# Nanobody substitutions against a hemerythrin domain-containing protein

Our target is a hemerythrin domain-containing protein from Streptomyces.

Target sequence: MGGVGAGTGEGGTAAGGSAAAYPVTAAGEAMVKTLVAAHGLLRRDLDSLDETLRLLASGDAARVSEVRGRVDALSMRQAAWQLRSFCETYCQTVHAHHSIEDFRIFPAVLGVAPELAPIVDRLTADHVELGRRLDTLMSSLDALPGPEPVWKAAQDAVRELGELLAEHLGLEEERILPHLGRLPDWV

Starting nanobody, numbered sequentially along the chain: EVQLVESGGGLVQPGGSLRLSCAASGFYIFDFRLSWVRQAPGKGLEWIGEIRVSETTNYNPSLKSLVTISRDNSKNTLYLQMNSLRAEDTATYYCTATLEFGLSPSDDMDYWGQGTTVTVSS

Backbone model:
Amino acid sequence: MGGVGAGTGEGGTAAGGSAAAYPVTAAGEAMVKTLVAAHGLLRRDLDSLDETLRLLASGDAARVSEVRGRVDALSMRQAAWQLRSFCETYCQTVHAHHSIEDFRIFPAVLGVAPELAPIVDRLTADHVELGRRLDTLMSSLDALPGPEPVWKAAQDAVRELGELLAEHLGLEEERILPHLGRLPDWV
Amino acid sequence: EVQLVESGGGLVQPGGSLRLSCAASGFYIFDFRLSWVRQAPGKGLEWIGEIRVSETTNYNPSLKSLVTISRDNSKNTLYLQMNSLRAEDTATYYCTATLEFGLSPSDDMDYWGQGTTVTVSS
Repeated sequence: MGGVGAGTGEGGTAAGGSAAAYPVTAAGEAMVKTLVAAHGLLRRDLDSLDETLRLLASGDAARVSEVRGRVDALSMRQAAWQLRSFCETYCQTVHAHHSIEDFRIFPAVLGVAPELAPIVDRLTADHVELGRRLDTLMSSLDALPGPEPVWKAAQDAVRELGELLAEHLGLEEERILPHLGRLPDWV
Repeated sequence: EVQLVESGGGLVQPGGSLRLSCAASGFYIFDFRLSWVRQAPGKGLEWIGEIRVSETTNYNPSLKSLVTISRDNSKNTLYLQMNSLRAEDTATYYCTATLEFGLSPSDDMDYWGQGTTVTVSS
């Protein structure tokens, strides 16, 4: 078989997500590092939320305090309140991160790699669905504390959010960030 | 490497105006909450205000009528406009950038500049 990527559009659909011939730029590298750091924190904070929720569901409020660096024994009501406060901040952070991607990052990447349009469409749709799952999570946390089915609903909401978030962030890191790193200036 | 570099300080007459700049390198300011802080000689740190990712600004109430914070993402730069300057505004001015995601503030990415000095003297 001849030619890589079957000829036309070698940097196009068949080779989508591949590094371009341009060198990495200082601004591009800085933007990539910032997004990778933000992605790491989004992953870690969701893991912390999941662990905290699991510990609260088992009735181990003291362990939750230790995990979050607190020494005081927490009442279940206080612990649930803190969990809601964290999740509210987390939701706001996720929405802000998606906003920069939708309005700045993705359009700039499409300007140099238009063949990524189907990937960007998928990522943008993911942002809408992640928003819905964040809303579901917030609603489930508003019901805490409560009987076991209320805790299970919250744990299910975290798991479903995490599954989509992991796929979503992985796709961005694989297909979008290599092009971002080679943009000539800040977006 | 990561840097925040303030500039635009200097000597200014009372009643004057000054615009400070804070140029970032090594990271992209858009995802950060950006703040200005100052330290007058022999005093503690005083928070001036912040601009959040949403572009919402919040100011120290005692300074609100005198200052404006803005940013230009395409230049990766934060600004502080100061008007009607007084002798008590003499200070070293620092910019900061914080990437807030965590259950613990110690997990935030915090960057500080080295400061630029403003002297208000007649």

Every structure and every effect on binding here is a computed prediction, not a measurement.

## The CDR3 and CDR1 loops

We begin in the binder's CDR3 with Leu103→Gly + Pro105→Asp. Leu103 rests against the target's Arg68 and Phe86, while Pro105 has no regular partner. The predicted grip is loosened, so the start remains the running best. The mutant cannot be placed reliably; perhaps removing both a leucine and a proline leaves the loop too flexible.

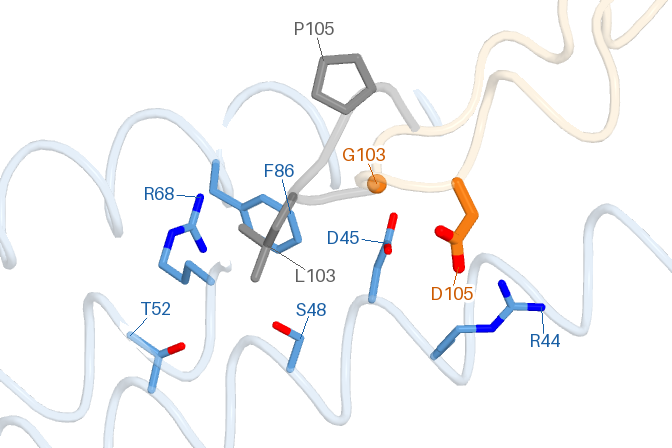
Leu103→Gly + Pro105→Asp, with old side chains gray, new ones orange, and target residues, including Arg68 and Phe86, blue. Here and below, any dashes link polar atoms that lie close in one sampled model; the description keeps to bonds found in a majority of the models.

Now take Tyr28→Met, in CDR1. The tyrosine lies against the target's Met31, Thr34, Ile100, Trp186 and Val187. It hydrogen-bonds to Val187's backbone, and its own backbone bonds to Thr34. By the model's reckoning, this mutant is a far weaker binder than the running best. Its position becomes uncertain, suggesting that a flexible chain cannot replace the broad ring.

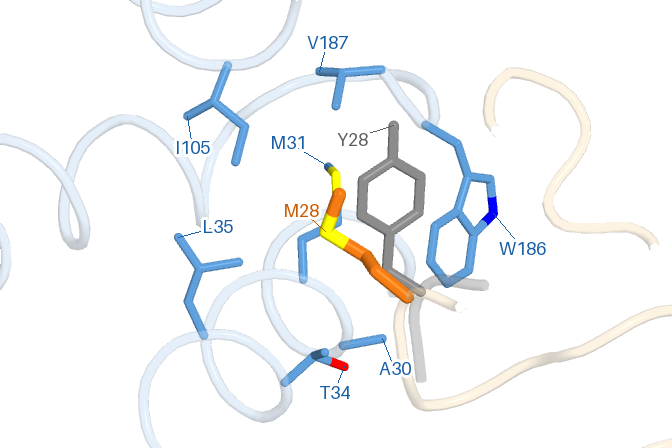
Tyr28→Met, with target Met31, Thr34, Trp186 and Val187.

Nearby, the binder's Asp31 touches target Thr34. If we engineer in Asp31→Leu, the target is expected to find it a far looser partner. No dependable structure emerges, so we can only guess that a branched, purely nonpolar side chain suits this spot poorly.

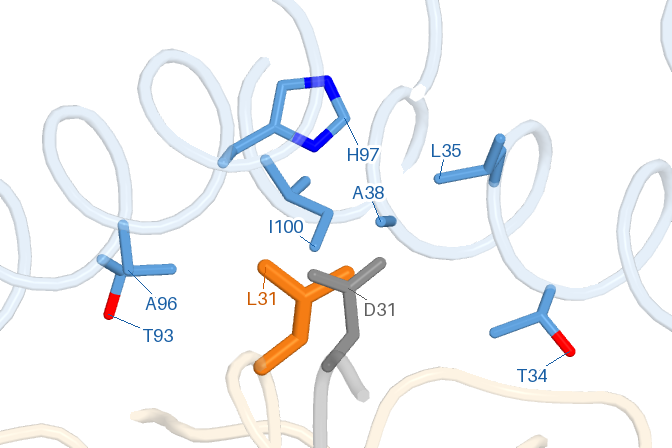
Asp31→Leu, with target Thr34, Ala38 and His97.

What about Tyr28→Ile, replacing the ring that spans the target's Met31 and Trp186? With this applied, predicted binding is greatly reduced. The binding mode is unresolved, and it seems that hydrophobicity alone cannot supply tyrosine's reach, flat face or hydroxyl.

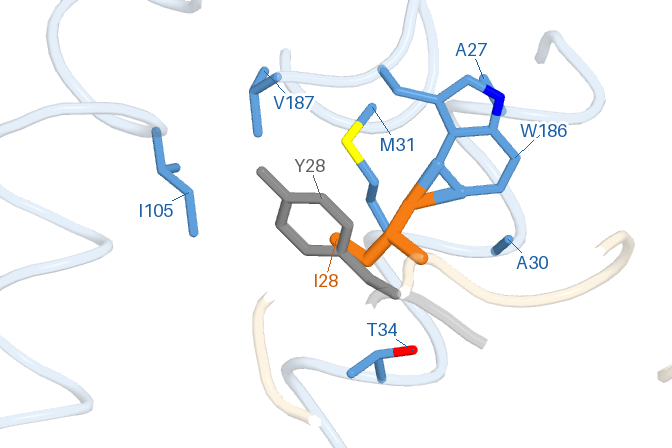
Tyr28→Ile, with target Met31, Thr34 and Trp186.

## Around the target's Leu41 and Phe86

Consider Gly26→Val + Phe101→Arg. In CDR1, Gly26 grazes target Ala30 and Lys33; in CDR3, Phe101 sits against target Ala38, Leu41, Leu42 and Thr93. Modelled binding strength seems about level with the running best, and we keep neither substitution. Val26 still only grazes, while Arg101 retains Leu41 but brings its positive charge near the target's Arg44. These contacts do not explain why so little changes.

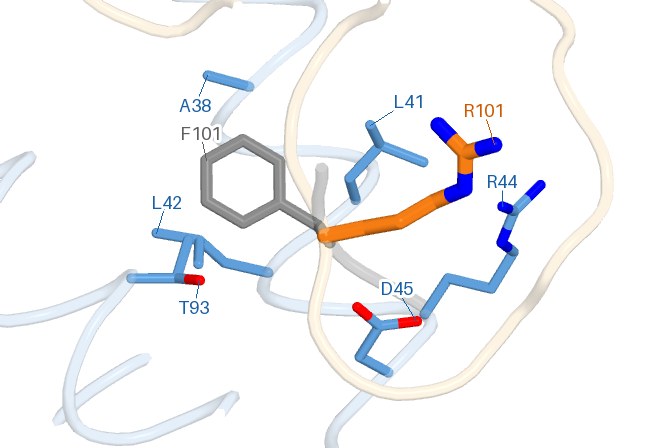
Phe101→Arg, with target Leu41, Leu42 and Arg44.

Back along CDR3, Leu103 meets target Arg68 and Phe86, and Ser104 makes no lasting contact. Leu103→Phe + Ser104→Glu: a better binder in the prediction, and our new running best. Phe103 keeps both partners, adds the target's Asp45 and Ser48, and hydrogen-bonds through its backbone to Asp45. Glu104 just brushes target Arg44 and Arg68. A larger surface and a complementary charge could each help, but we cannot separate them.

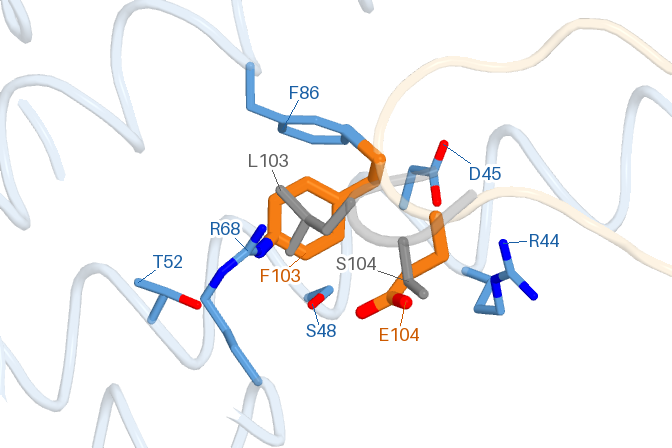
Leu103→Phe + Ser104→Glu, with target Arg44, Asp45, Arg68 and Phe86.

From there comes Phe101→Tyr + Phe103→Gly, changing the rings that lie on target Leu41 and Phe86, respectively. The computed grip is kept roughly as it was, and the running best stands. Tyr101 holds target Leu41, Leu42 and Thr93, while Gly103 lets go. In CDR1, Tyr28 picks up target Ile100 and Asp31 hydrogen-bonds to target His97, so gains may offset losses.

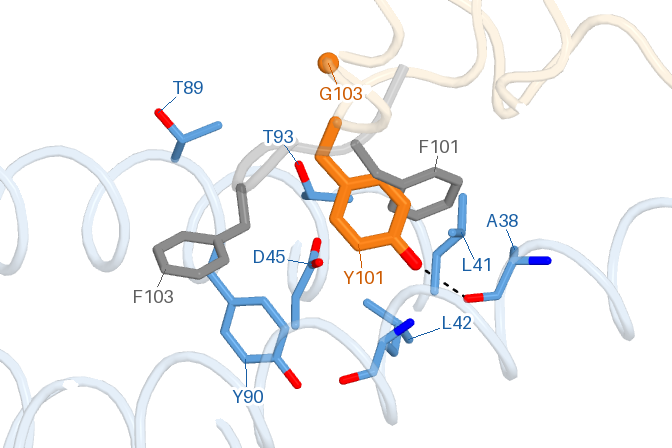
Phe101→Tyr + Phe103→Gly, with target Leu41, Leu42, Asp45 and Thr93.

## CDR1 and the base of CDR3

We meet Asp31→Leu again, now alongside Phe103 and Glu104, with the aspartate still against target Thr34. The model reckons this mutant a far weaker binder than the running best. It finds no convincing placement, so the altered CDR3 apparently cannot compensate for leucine here.

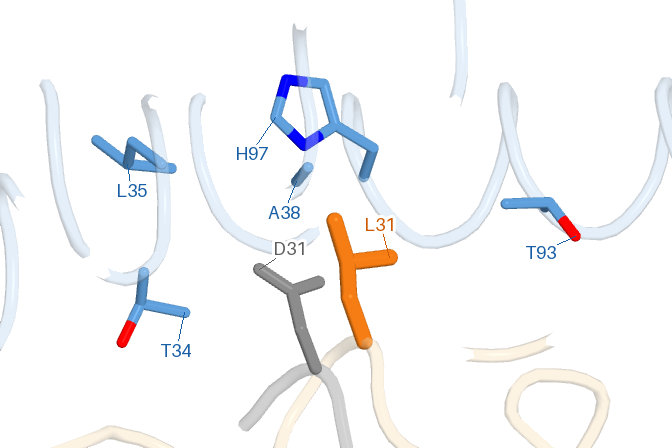
Asp31→Leu, with target Thr34, Leu35, Ala38 and His97.

Phe30→Trp + Leu99→Gln involves both loops. CDR1's Phe30 covers target Ala96 and Ile100, and CDR3's Leu99 leans on target Leu41. If we build in this pair, the target is predicted to find it a much looser partner. The complex is too uncertain to read. Extra bulk at 30, polarity at 99, or both could be responsible.

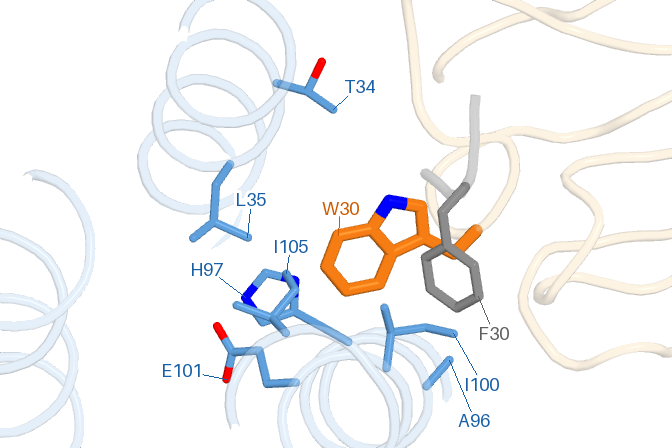
Phe30→Trp, with target Ala96, His97 and Ile100.

Glu100→Asp shortens a CDR3 side chain that has no consistent target contact. With it applied, modelled binding is enhanced, and we carry it forward. Asp100 itself only skims target Leu41. Elsewhere, binder Asp31 trades target Thr34 for Ala38 and a hydrogen bond to His97. Binder Tyr28 gains target Ile100, while binder Phe103 loses its bond to target Asp45. The benefit is probably indirect, through how the loops settle.

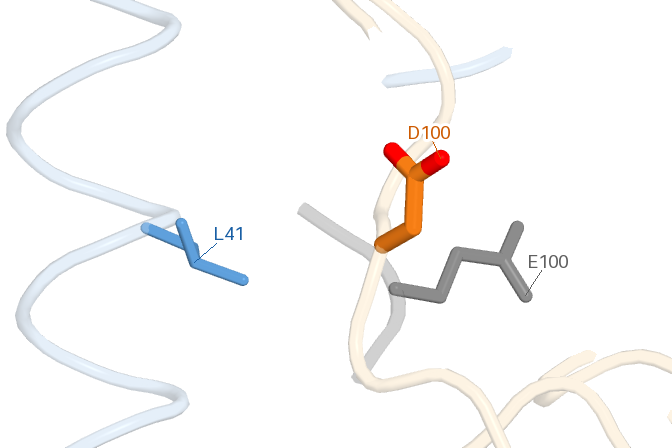
Glu100→Asp beside target Leu41, with the old binder overlaid on the new pose.

Next is Phe27→Leu + Phe30→Thr, in CDR1. Phe27 lightly touches target Ala30, Thr34 and Trp186, and Phe30 now rests on target His97 and Ile100. Predicted binding strength seems far lower than for the running best. We get no trustworthy arrangement. Losing the rings may cost both packing and loop shape, though neither substitution can be singled out.

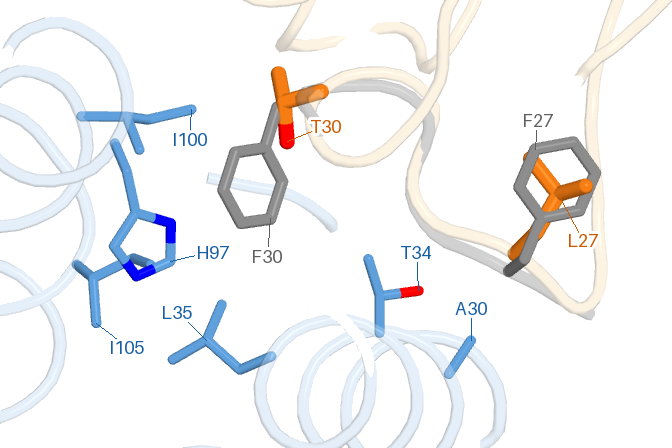
Phe27→Leu + Phe30→Thr overlaid on the earlier pose, with target Thr34, His97 and Ile100.

In the same loop, Tyr28 contacts target Met31, Thr34, Ile100 and Trp186, while Asp31 touches target Ala38 and bonds to His97. Tyr28→Met + Asp31→Ala: a far worse binder, as computed. Met28 keeps those partners except Ile100, and Ala31 merely grazes Thr34. A new hydrogen bond from binder Glu104 to target Ser48 does not rescue it. Methionine fares badly alone, so alanine's share is unclear.

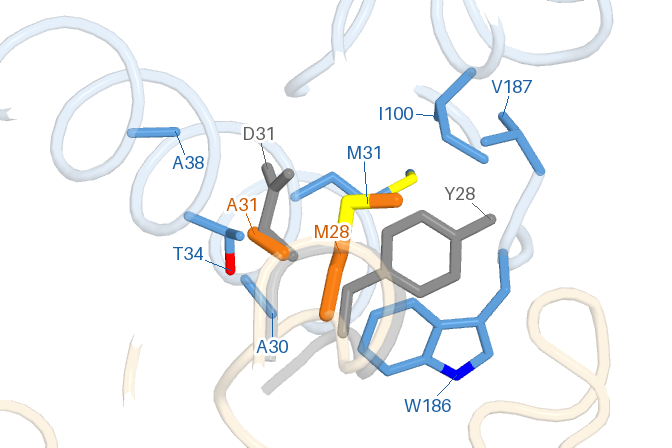
Tyr28→Met + Asp31→Ala, with target Met31, Thr34, Ala38 and Trp186.

Now we alter CDR3 by Leu99→Trp, where the leucine lies against target Ala37 and Leu41. The binder's predicted grip is thereby greatly loosened. There are no reliable contacts to inspect, but tryptophan may simply be too large to sit against this helix.

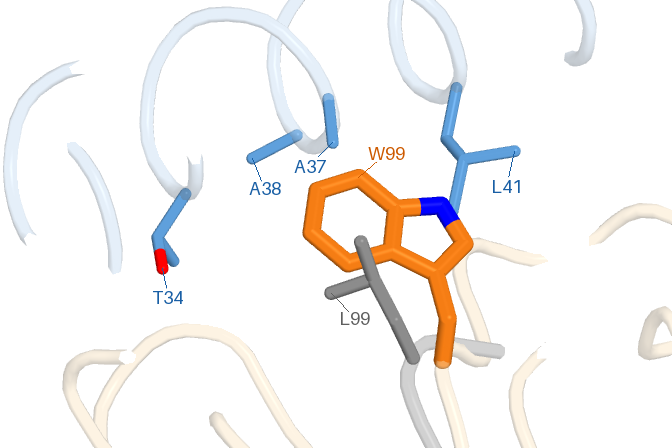
Leu99→Trp overlaid on the earlier pose, with target Ala37, Ala38 and Leu41.

## Around the target's Ala96 and His97

Val53→Thr takes us to CDR2, where the valine just reaches target Thr93 and Ala96. In the model's estimate, this mutant is a weaker binder than the running best. Thr53 actually settles onto Ala96, so lost packing is no clear explanation. Perhaps its hydroxyl gives up water without gaining a hydrogen bond.

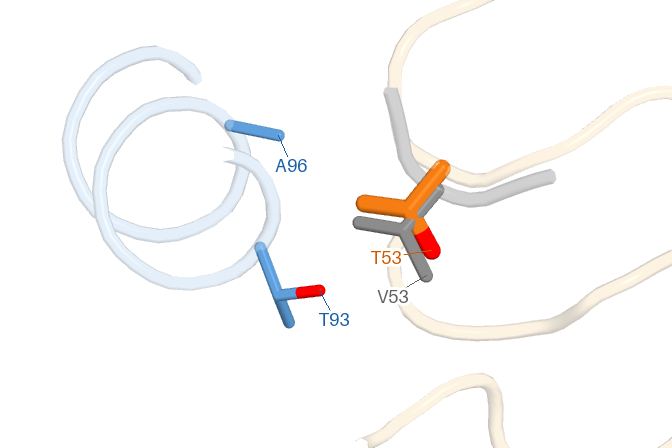
Val53→Thr, with target Thr93 and Ala96.

Return to CDR1, where Asp31 touches target Ala38 and bonds to His97. If we introduce Asp31→Tyr, the target is expected to find it a tighter partner, and this becomes the running best. Tyr31 preserves that bond while lying across target Thr34, Leu35 and Ala38, probably benefiting from a broad ring with a polar tip. In CDR3, Phe101 gains target His97, and Phe103 gains target Thr89 and recovers its Asp45 bond. The binder's Phe32, Leu99 and Phe103 lose target Thr34, Ala37 and Ser48, respectively.

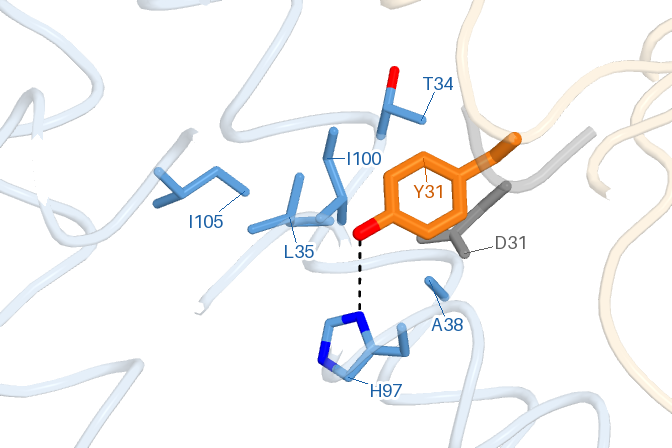
Asp31→Tyr, with target Thr34, Leu35, Ala38 and His97.

Tyr31→Gln puts an amide in place of that ring, which bridges the target's Thr34 helix and His97. With this applied, computed binding is sharply reduced. Gln31 still bonds to His97 and touches Thr34 and Ala38, but misses Leu35, and the binder shifts. Its Tyr28 exchanges target Ile100 for Ala30, its Phe30 exchanges target Ala96 for Met31 and Thr34, and its framework Asn76 leaves target Trp186. The hydrogen bond alone appears insufficient.

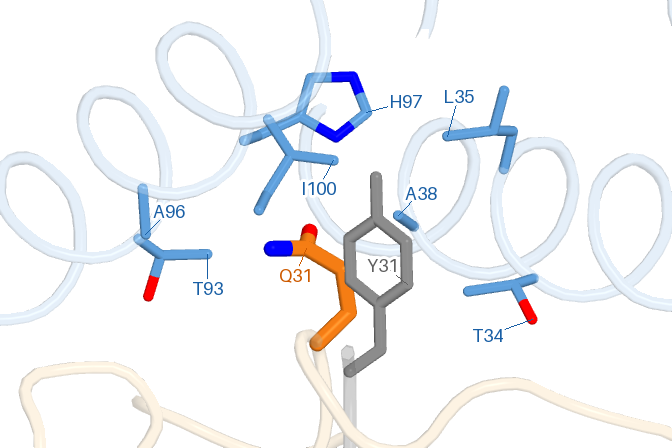
Tyr31→Gln, with target Thr34, Leu35, Ala38 and His97.

## The whole interface

The best design in this series carries Asp31→Tyr + Glu100→Asp + Leu103→Phe + Ser104→Glu. It has a confidently modelled interface and is predicted to bind far better than the start.

Its sequence: EVQLVESGGGLVQPGGSLRLSCAASGFYIFYFRLSWVRQAPGKGLEWIGEIRVSETTNYNPSLKSLVTISRDNSKNTLYLQMNSLRAEDTATYYCTATLDFGFEPSDDMDYWGQGTTVTVSS

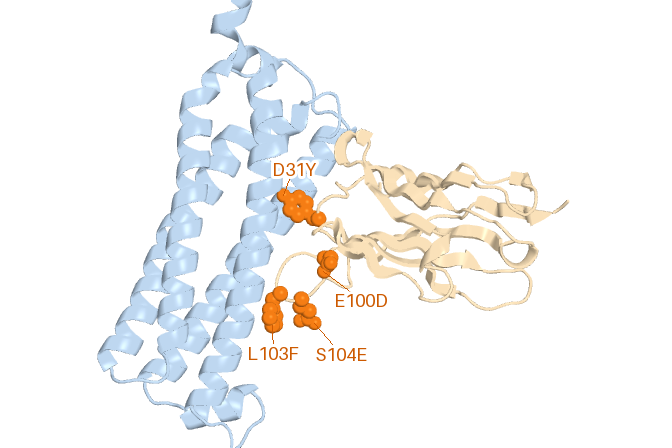
The whole final complex, with the target pale blue, the binder pale orange, and side chains that differ from the start as orange spheres.

So what does this target want? The predictions favor an aromatic CDR1. Tyrosine at 28 spans the target's Met31, Thr34, Ile100 and terminal Trp186 and Val187, with binder Asn76 also on Trp186. Tyrosine at 31 combines helix packing with a hydrogen bond to target His97. Phenylalanine at 30 covers target Ala96 and Ile100, although our evidence there comes only from paired substitutions.

In CDR3, they favor leucine at 99 against target Leu41, the shorter acid at 100, and Phe103 with Glu104, its ring lying on target Phe86 and Thr89. Binder Phe101 packs broadly, but that position appears more tolerant.

They argue against methionine or isoleucine at 28, leucine or glutamine at 31, tryptophan at 99 and, less strongly, threonine at 53.